# Designing a minibinder for a phage protein, edit by edit

A tryptophan sits in a loop on our target, a phage protein of bacterial origin, with charged and aromatic residues nearby. The starting design, a 75-residue minibinder, lays its first helix across this surface, with its second helix alongside.

Target sequence, possibly a single domain: MTNIVYRIQDADGRGPWKLGFSRHWVEDRDDHDLLIPWYREFGRVDQRAIVGMHIGCGCRTEEQLRRWFTPTEYARLVEFGYRAVQMEVGRILAESNIQCVFERVRPLRWDVEPFALYEIGVKGVTA

Starting binder: SREDELEEILEEMLEFIKNRFERMVEKGDSSYESIGVVLSEIKLFRSYLPKMKNPIIVEEFKDLVSGIRNILKNR

Co-folded model of the target and the binder:
Amino acid sequence: MTNIVYRIQDADGRGPWKLGFSRHWVEDRDDHDLLIPWYREFGRVDQRAIVGMHIGCGCRTEEQLRRWFTPTEYARLVEFGYRAVQMEVGRILAESNIQCVFERVRPLRWDVEPFALYEIGVKGVTA
Amino acid sequence: SREDELEEILEEMLEFIKNRFERMVEKGDSSYESIGVVLSEIKLFRSYLPKMKNPIIVEEFKDLVSGIRNILKNR
Repeated sequence: MTNIVYRIQDADGRGPWKLGFSRHWVEDRDDHDLLIPWYREFGRVDQRAIVGMHIGCGCRTEEQLRRWFTPTEYARLVEFGYRAVQMEVGRILAESNIQCVFERVRPLRWDVEPFALYEIGVKGVTA
Repeated sequence: SREDELEEILEEMLEFIKNRFERMVEKGDSSYESIGVVLSEIKLFRSYLPKMKNPIIVEEFKDLVSGIRNILKNR
């Protein structure tokens, strides 16, 4: 049995919430306040991870990921070099209706499969 | 390493909290409920900082705390 997680990350496996960066892609929307950081939702579940494992946050489904990122936000992030990816992970340490925290043997940049989170009439848009 | 990845996660958490605070300010929202949410997130974040070495993260956190305190002072 394998667990699959979906997330948006750059080529280094970093999420898009870099310090000082989110102002360049986040849009104003009514449901944004319903999203909470995983530490607040689950507490210190990262402490359950096996020593040496890589830890990440993501979504169990594409629908969950779409709650975090609107089509506009996604398009902006793609322009900044981010991709939606799916990956195999080890254990899911905690999960909810909006997110999960997981452990993984490999760093988050390795062995990931990019996909299009939104169908904007043009799949696999290239430069 | 796990320590490097935890630092990255906490940096991302800080940016998320800053975004929430900035949206509160932009909307002119000084309600006790909204301030309370930001303060609770600040308290949680501070509880995980004792070994944080990144001075940029520390300074950004201090700026956030000053910002919310100023809102409280002027409320």

Structures and outcomes here are computed rather than measured, so every verdict on binding is a prediction drawn from a modelled interface. Each candidate is compared with the working design, the best so far. Edits always refer to the binder.

## 1. What do E11F and E15K do?

Result: The pair is predicted to weaken binding sharply. Originally, binder E11 forms a salt bridge with target R14, while binder E15 hydrogen-bonds to the backbone of target G20, F21 and S22. Neither replacement can accept such bonds, a plausible cause, but the candidate's placement is too uncertain to read new contacts.

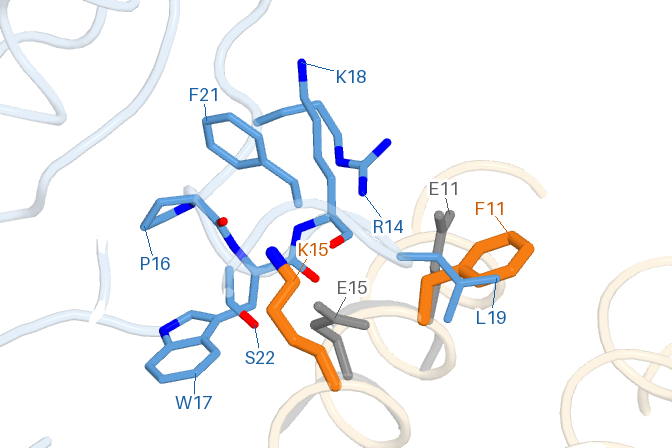
E11F and E15K overlaid on the earlier pose near target R14, L19 and S22, with old side chains gray, new ones orange and target residues blue. Only one of the repeated predictions is pictured each time, with dashes for its possible hydrogen bonds; the text goes by what most predictions agree on, which may be fewer bonds.

## 2. How do R2W, E5D, E12N and E15D fare?

Result: This candidate ranks worse. Binder D15 keeps the acid, but its shorter arm loses the backbone bonds to target F21 and S22. Binder N12 gives up a salt bridge with target R14, W2 packs without arginine's hydrogen bonds, and D5 keeps its partners. Reach at position 15 may matter, though no edit is isolated.

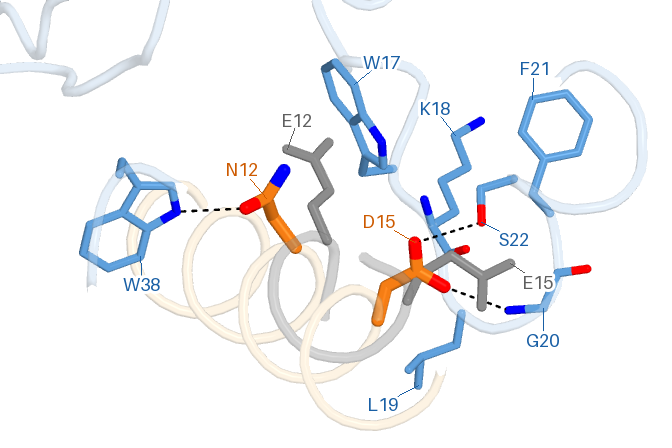
E15D and E12N beside target W17, G20, S22 and W38.

## 3. What happens with Y48K?

Result: The modelled interface deteriorates. Binder Y48, on the second helix, packs against target Y39 and R44. Lysine trades that for a salt bridge with target D46, which apparently cannot make up for the ring.

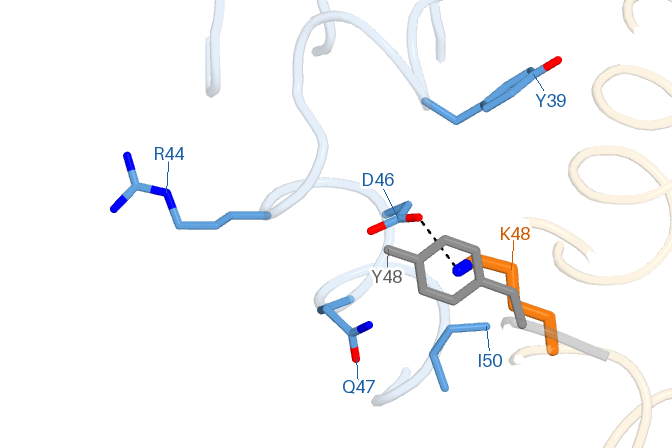
Y48K near target Y39, R44 and D46.

## 4. What about E12W with Y48Q?

Result: Predicted binding weakens. Binder W12 lies against target W17, P37, W38 and Y39 but loses glutamate's bonds to target R14 and G15. Binder Q48 replaces ring packing with a hydrogen bond to target R44. Either edit could be responsible.

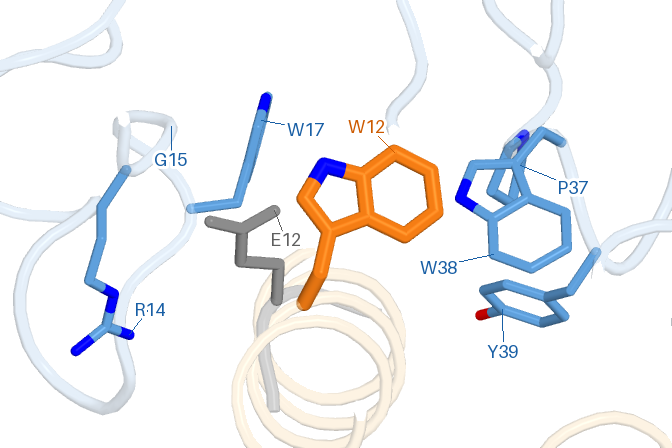
E12W among target W17, P37, W38 and Y39.

## 5. Where do E5L, I9W, L14A and E15Y lead?

Result: The combination ranks worse. Binder W9 reaches more target surface, including D46 and V101, and A14 still touches target L19. However, binder L5 loses hydrogen bonds to target H54 and I55, and Y15 loses those to the target's G20–S22 stretch. Extra packing seems a poor substitute for these polar contacts.

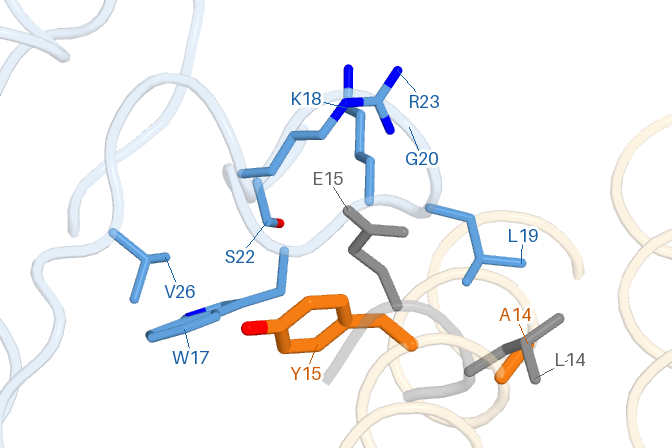
E15Y and L14A near target W17, L19 and S22.

## 6. What does R23I change?

Result: The ranking is essentially unchanged, and the edit is not kept. Binder position 23 exchanges a salt bridge with target D28 and packing against H32 for contact with R29 and D33. Binder E22 and E26 pick up salt bridges with target R29, perhaps offsetting the loss.

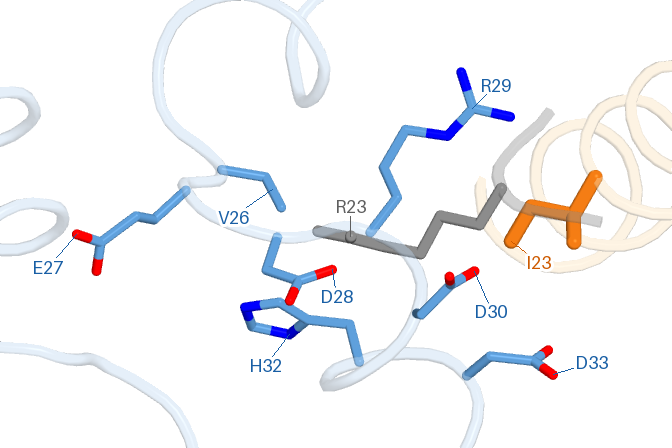
R23I beside target D28, R29, H32 and D33.

## 7. How does E12S fare?

Result: This edit is predicted to strengthen binding and enters the working design. Binder S12 only grazes target W17 and W38, giving up glutamate's bonds to R14 and G15. Binder E8 now bonds to the target G15 backbone, and binder F16 reaches target Y39. The contacts offer no clear explanation, but a small residue may let the helix settle more comfortably than glutamate, asparagine or tryptophan does.

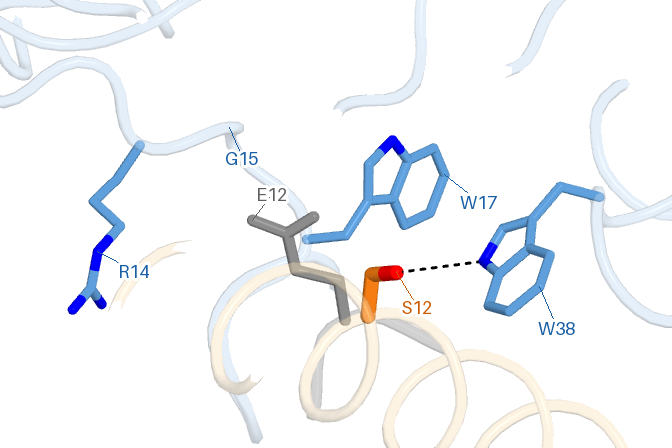
E12S near target R14, G15, W17 and W38.

## 8. What does Y48Q do alone?

Result: It ranks worse. In the working design, binder Y48 both packs against and hydrogen-bonds to target R44 and D46. Glutamine holds only R44. Together with the lysine result, this suggests the position benefits from a broad ring with a polar tip.

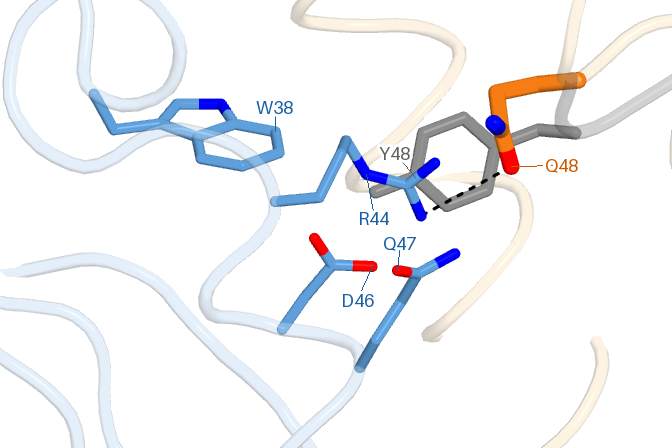
Y48Q next to target R44 and D46.

## 9. What comes of R2Q, E8T, I17L and L44Y?

Result: The modelled interface deteriorates badly. Binder T8 loses the backbone bond to target G15, and Y44 shifts from target R44 toward R40 while staying against Y39. Binder Q2 gains backbone bonds to target I50 and M53, and position 17 remains marginal. These modest changes do not explain so large a drop.

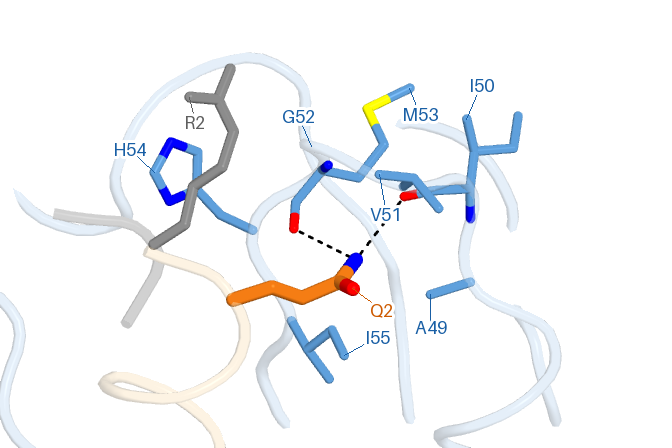
R2Q near target I50, M53 and I55.

## 10. How about F16M, N19F, E22R and E41D?

Result: The modelled interface improves, and all four edits carry forward. Binder F19 swaps a hydrogen bond to target S22 for packing against W17 and V26, while flexible M16 keeps target W17, P37 and Y39 but releases W68. Binder D41 preserves the salt bridge with target R40, and binder R22 hardly makes contact. Better nonpolar cover for target W17 is an appealing explanation, though the credit belongs to the group.

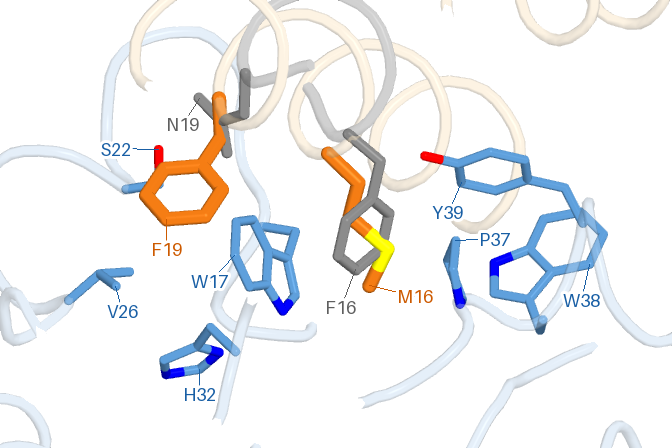
F16M and N19F around target W17, V26, P37 and Y39.

## 11. What follows from E11R, M13S, Y48W and K51E?

Result: This candidate ranks far worse. Binder R11 loses the salt bridge with target R14 and the backbone bond to L19. Binder S13 no longer reaches target W38, and W48 packs without tyrosine's hydrogen bond. Binder E51 pairs with target R44 instead of D46. Several losses probably add up.

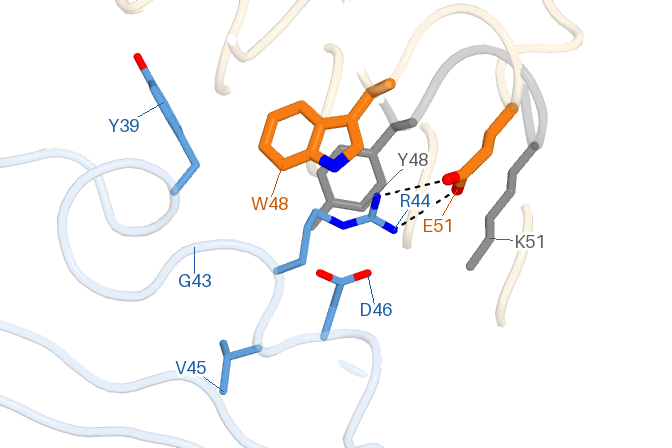
Y48W and K51E near target Y39, R44 and D46.

## 12. What do R2V, E15F, R20F and S47E do?

Result: Predicted binding falls steeply. Hydrogen bonds to the target backbone vanish at three binder positions: 2 (to D46), 15 (to G20–S22) and 20 (to H32 and L35). Binder E47 gains a salt bridge with target R44, but nonpolar replacements likely leave those backbone groups poorly satisfied.

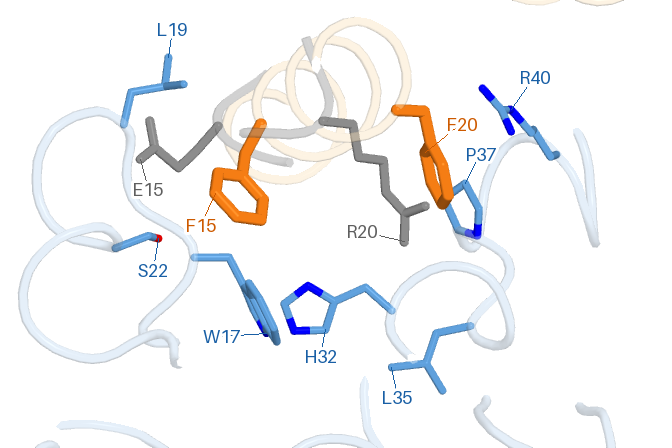
E15F and R20F near target W17, S22, P37 and R40.

## 13. What does K27R change?

Result: Predicted binding holds about level, so lysine stays. Binder R27 keeps the salt bridge with target D33 and adds one with D30, while binder R20 loses its bond to target H32. An additional charge pair need not bring a net gain.

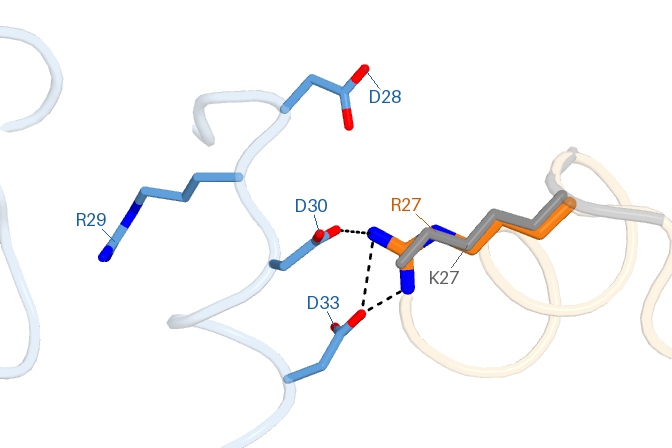
R27, from the K27R edit, beside target D30 and D33.

## 14. How do I17A and K51E fare?

Result: The pair ranks worse. Binder position 17 trades packing against target Y39 for a hydrogen bond from its own backbone. Binder E51 turns a like-charge encounter with target R44 into a salt bridge but surrenders the one with D46. That switch may cost more than it earns, although the edits are not separated.

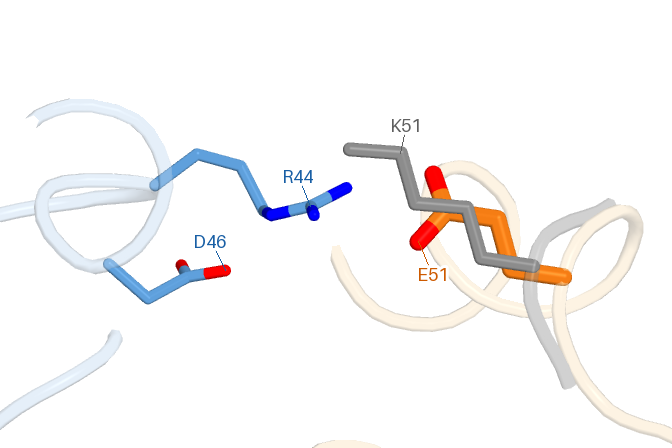
K51E near target R44 and D46.

## 15. What happens with E5Q and I17S?

Result: The candidate ranks better and becomes the working design. Binder E5 had come to rest against target G52. Glutamine, which can donate as well as accept hydrogen bonds, engages target H54 and the M53 backbone, and binder R2 gains backbone bonds to target I50 and M53. Binder S17 makes the same backbone bond to target Y39 that alanine did, so that bond alone does not guarantee a gain.

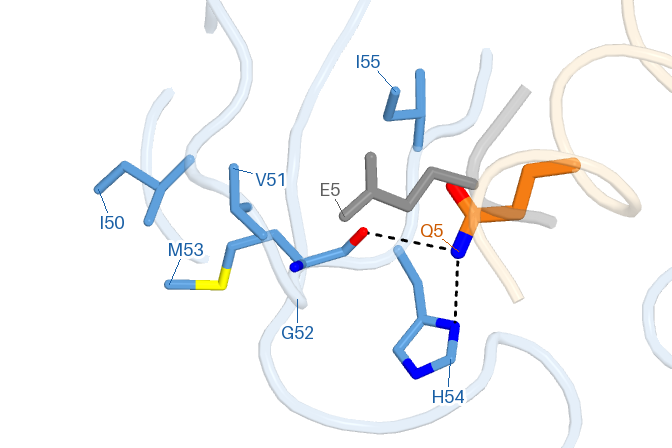
E5Q near target G52, M53 and H54.

## 16. What about R2K, M13V, L44F and E60A?

Result: These edits are predicted to weaken binding greatly. Binder K2 makes no lasting contact where arginine's forked tip held the backbone of target I50 and M53. Binder V13 falls short of target W38, while F44 and A60 keep their partners. Positions 2 and 13 are the likelier culprits, though neither is tested alone.

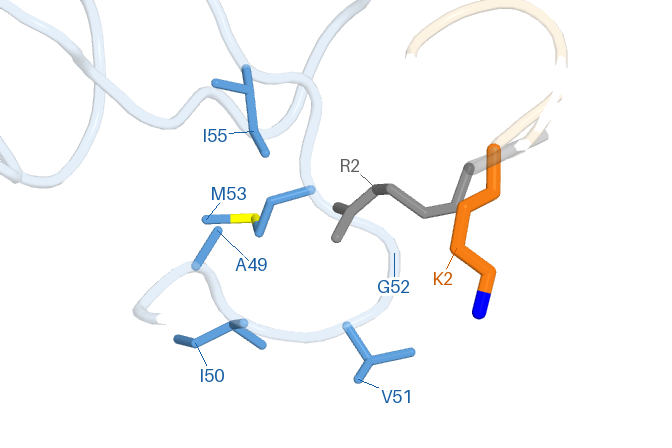
R2K near target I50, G52 and M53.

## The final design

The best design is candidate 15, which ranks far better than the start and has a confidently predicted interface. It carries E5Q, E12S, F16M, I17S, N19F, E22R and E41D.

Final binder: SREDQLEEILESMLEMSKFRFRRMVEKGDSSYESIGVVLSDIKLFRSYLPKMKNPIIVEEFKDLVSGIRNILKNR

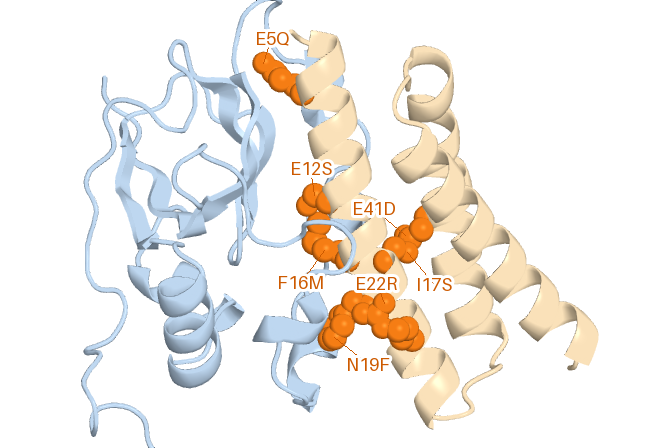
The final complex, with the target pale blue, the binder pale orange and the changed side chains as orange spheres.

## What this target wants

The predictions favor polar side chains that reach the target's backbone. Binder E15 serves target G20–S22, E11 serves L19 while pairing with R14, R20 serves L35, and R2 and Q5 serve the region from I50 to H54. Every candidate replacing binder R2, E11, E15 or R20 ranks worse, though always alongside other edits.

Between those anchors, the models favor nonpolar cover: binder M13, M16 and F19 over target W17, W38 and Y39, with a small serine at binder position 12. On the second helix, they favor tyrosine at 48 against target R44 and D46, and retain leucine at 44 and an acid at 41 facing target R40. Binder positions 23 and 27 look more tolerant.

The moves to avoid, by these predictions, are replacing backbone-binding side chains with nonpolar ones, shortening binder E15 or M13, and giving up Y48. A new salt bridge is not enough reason for an edit: check what it displaces.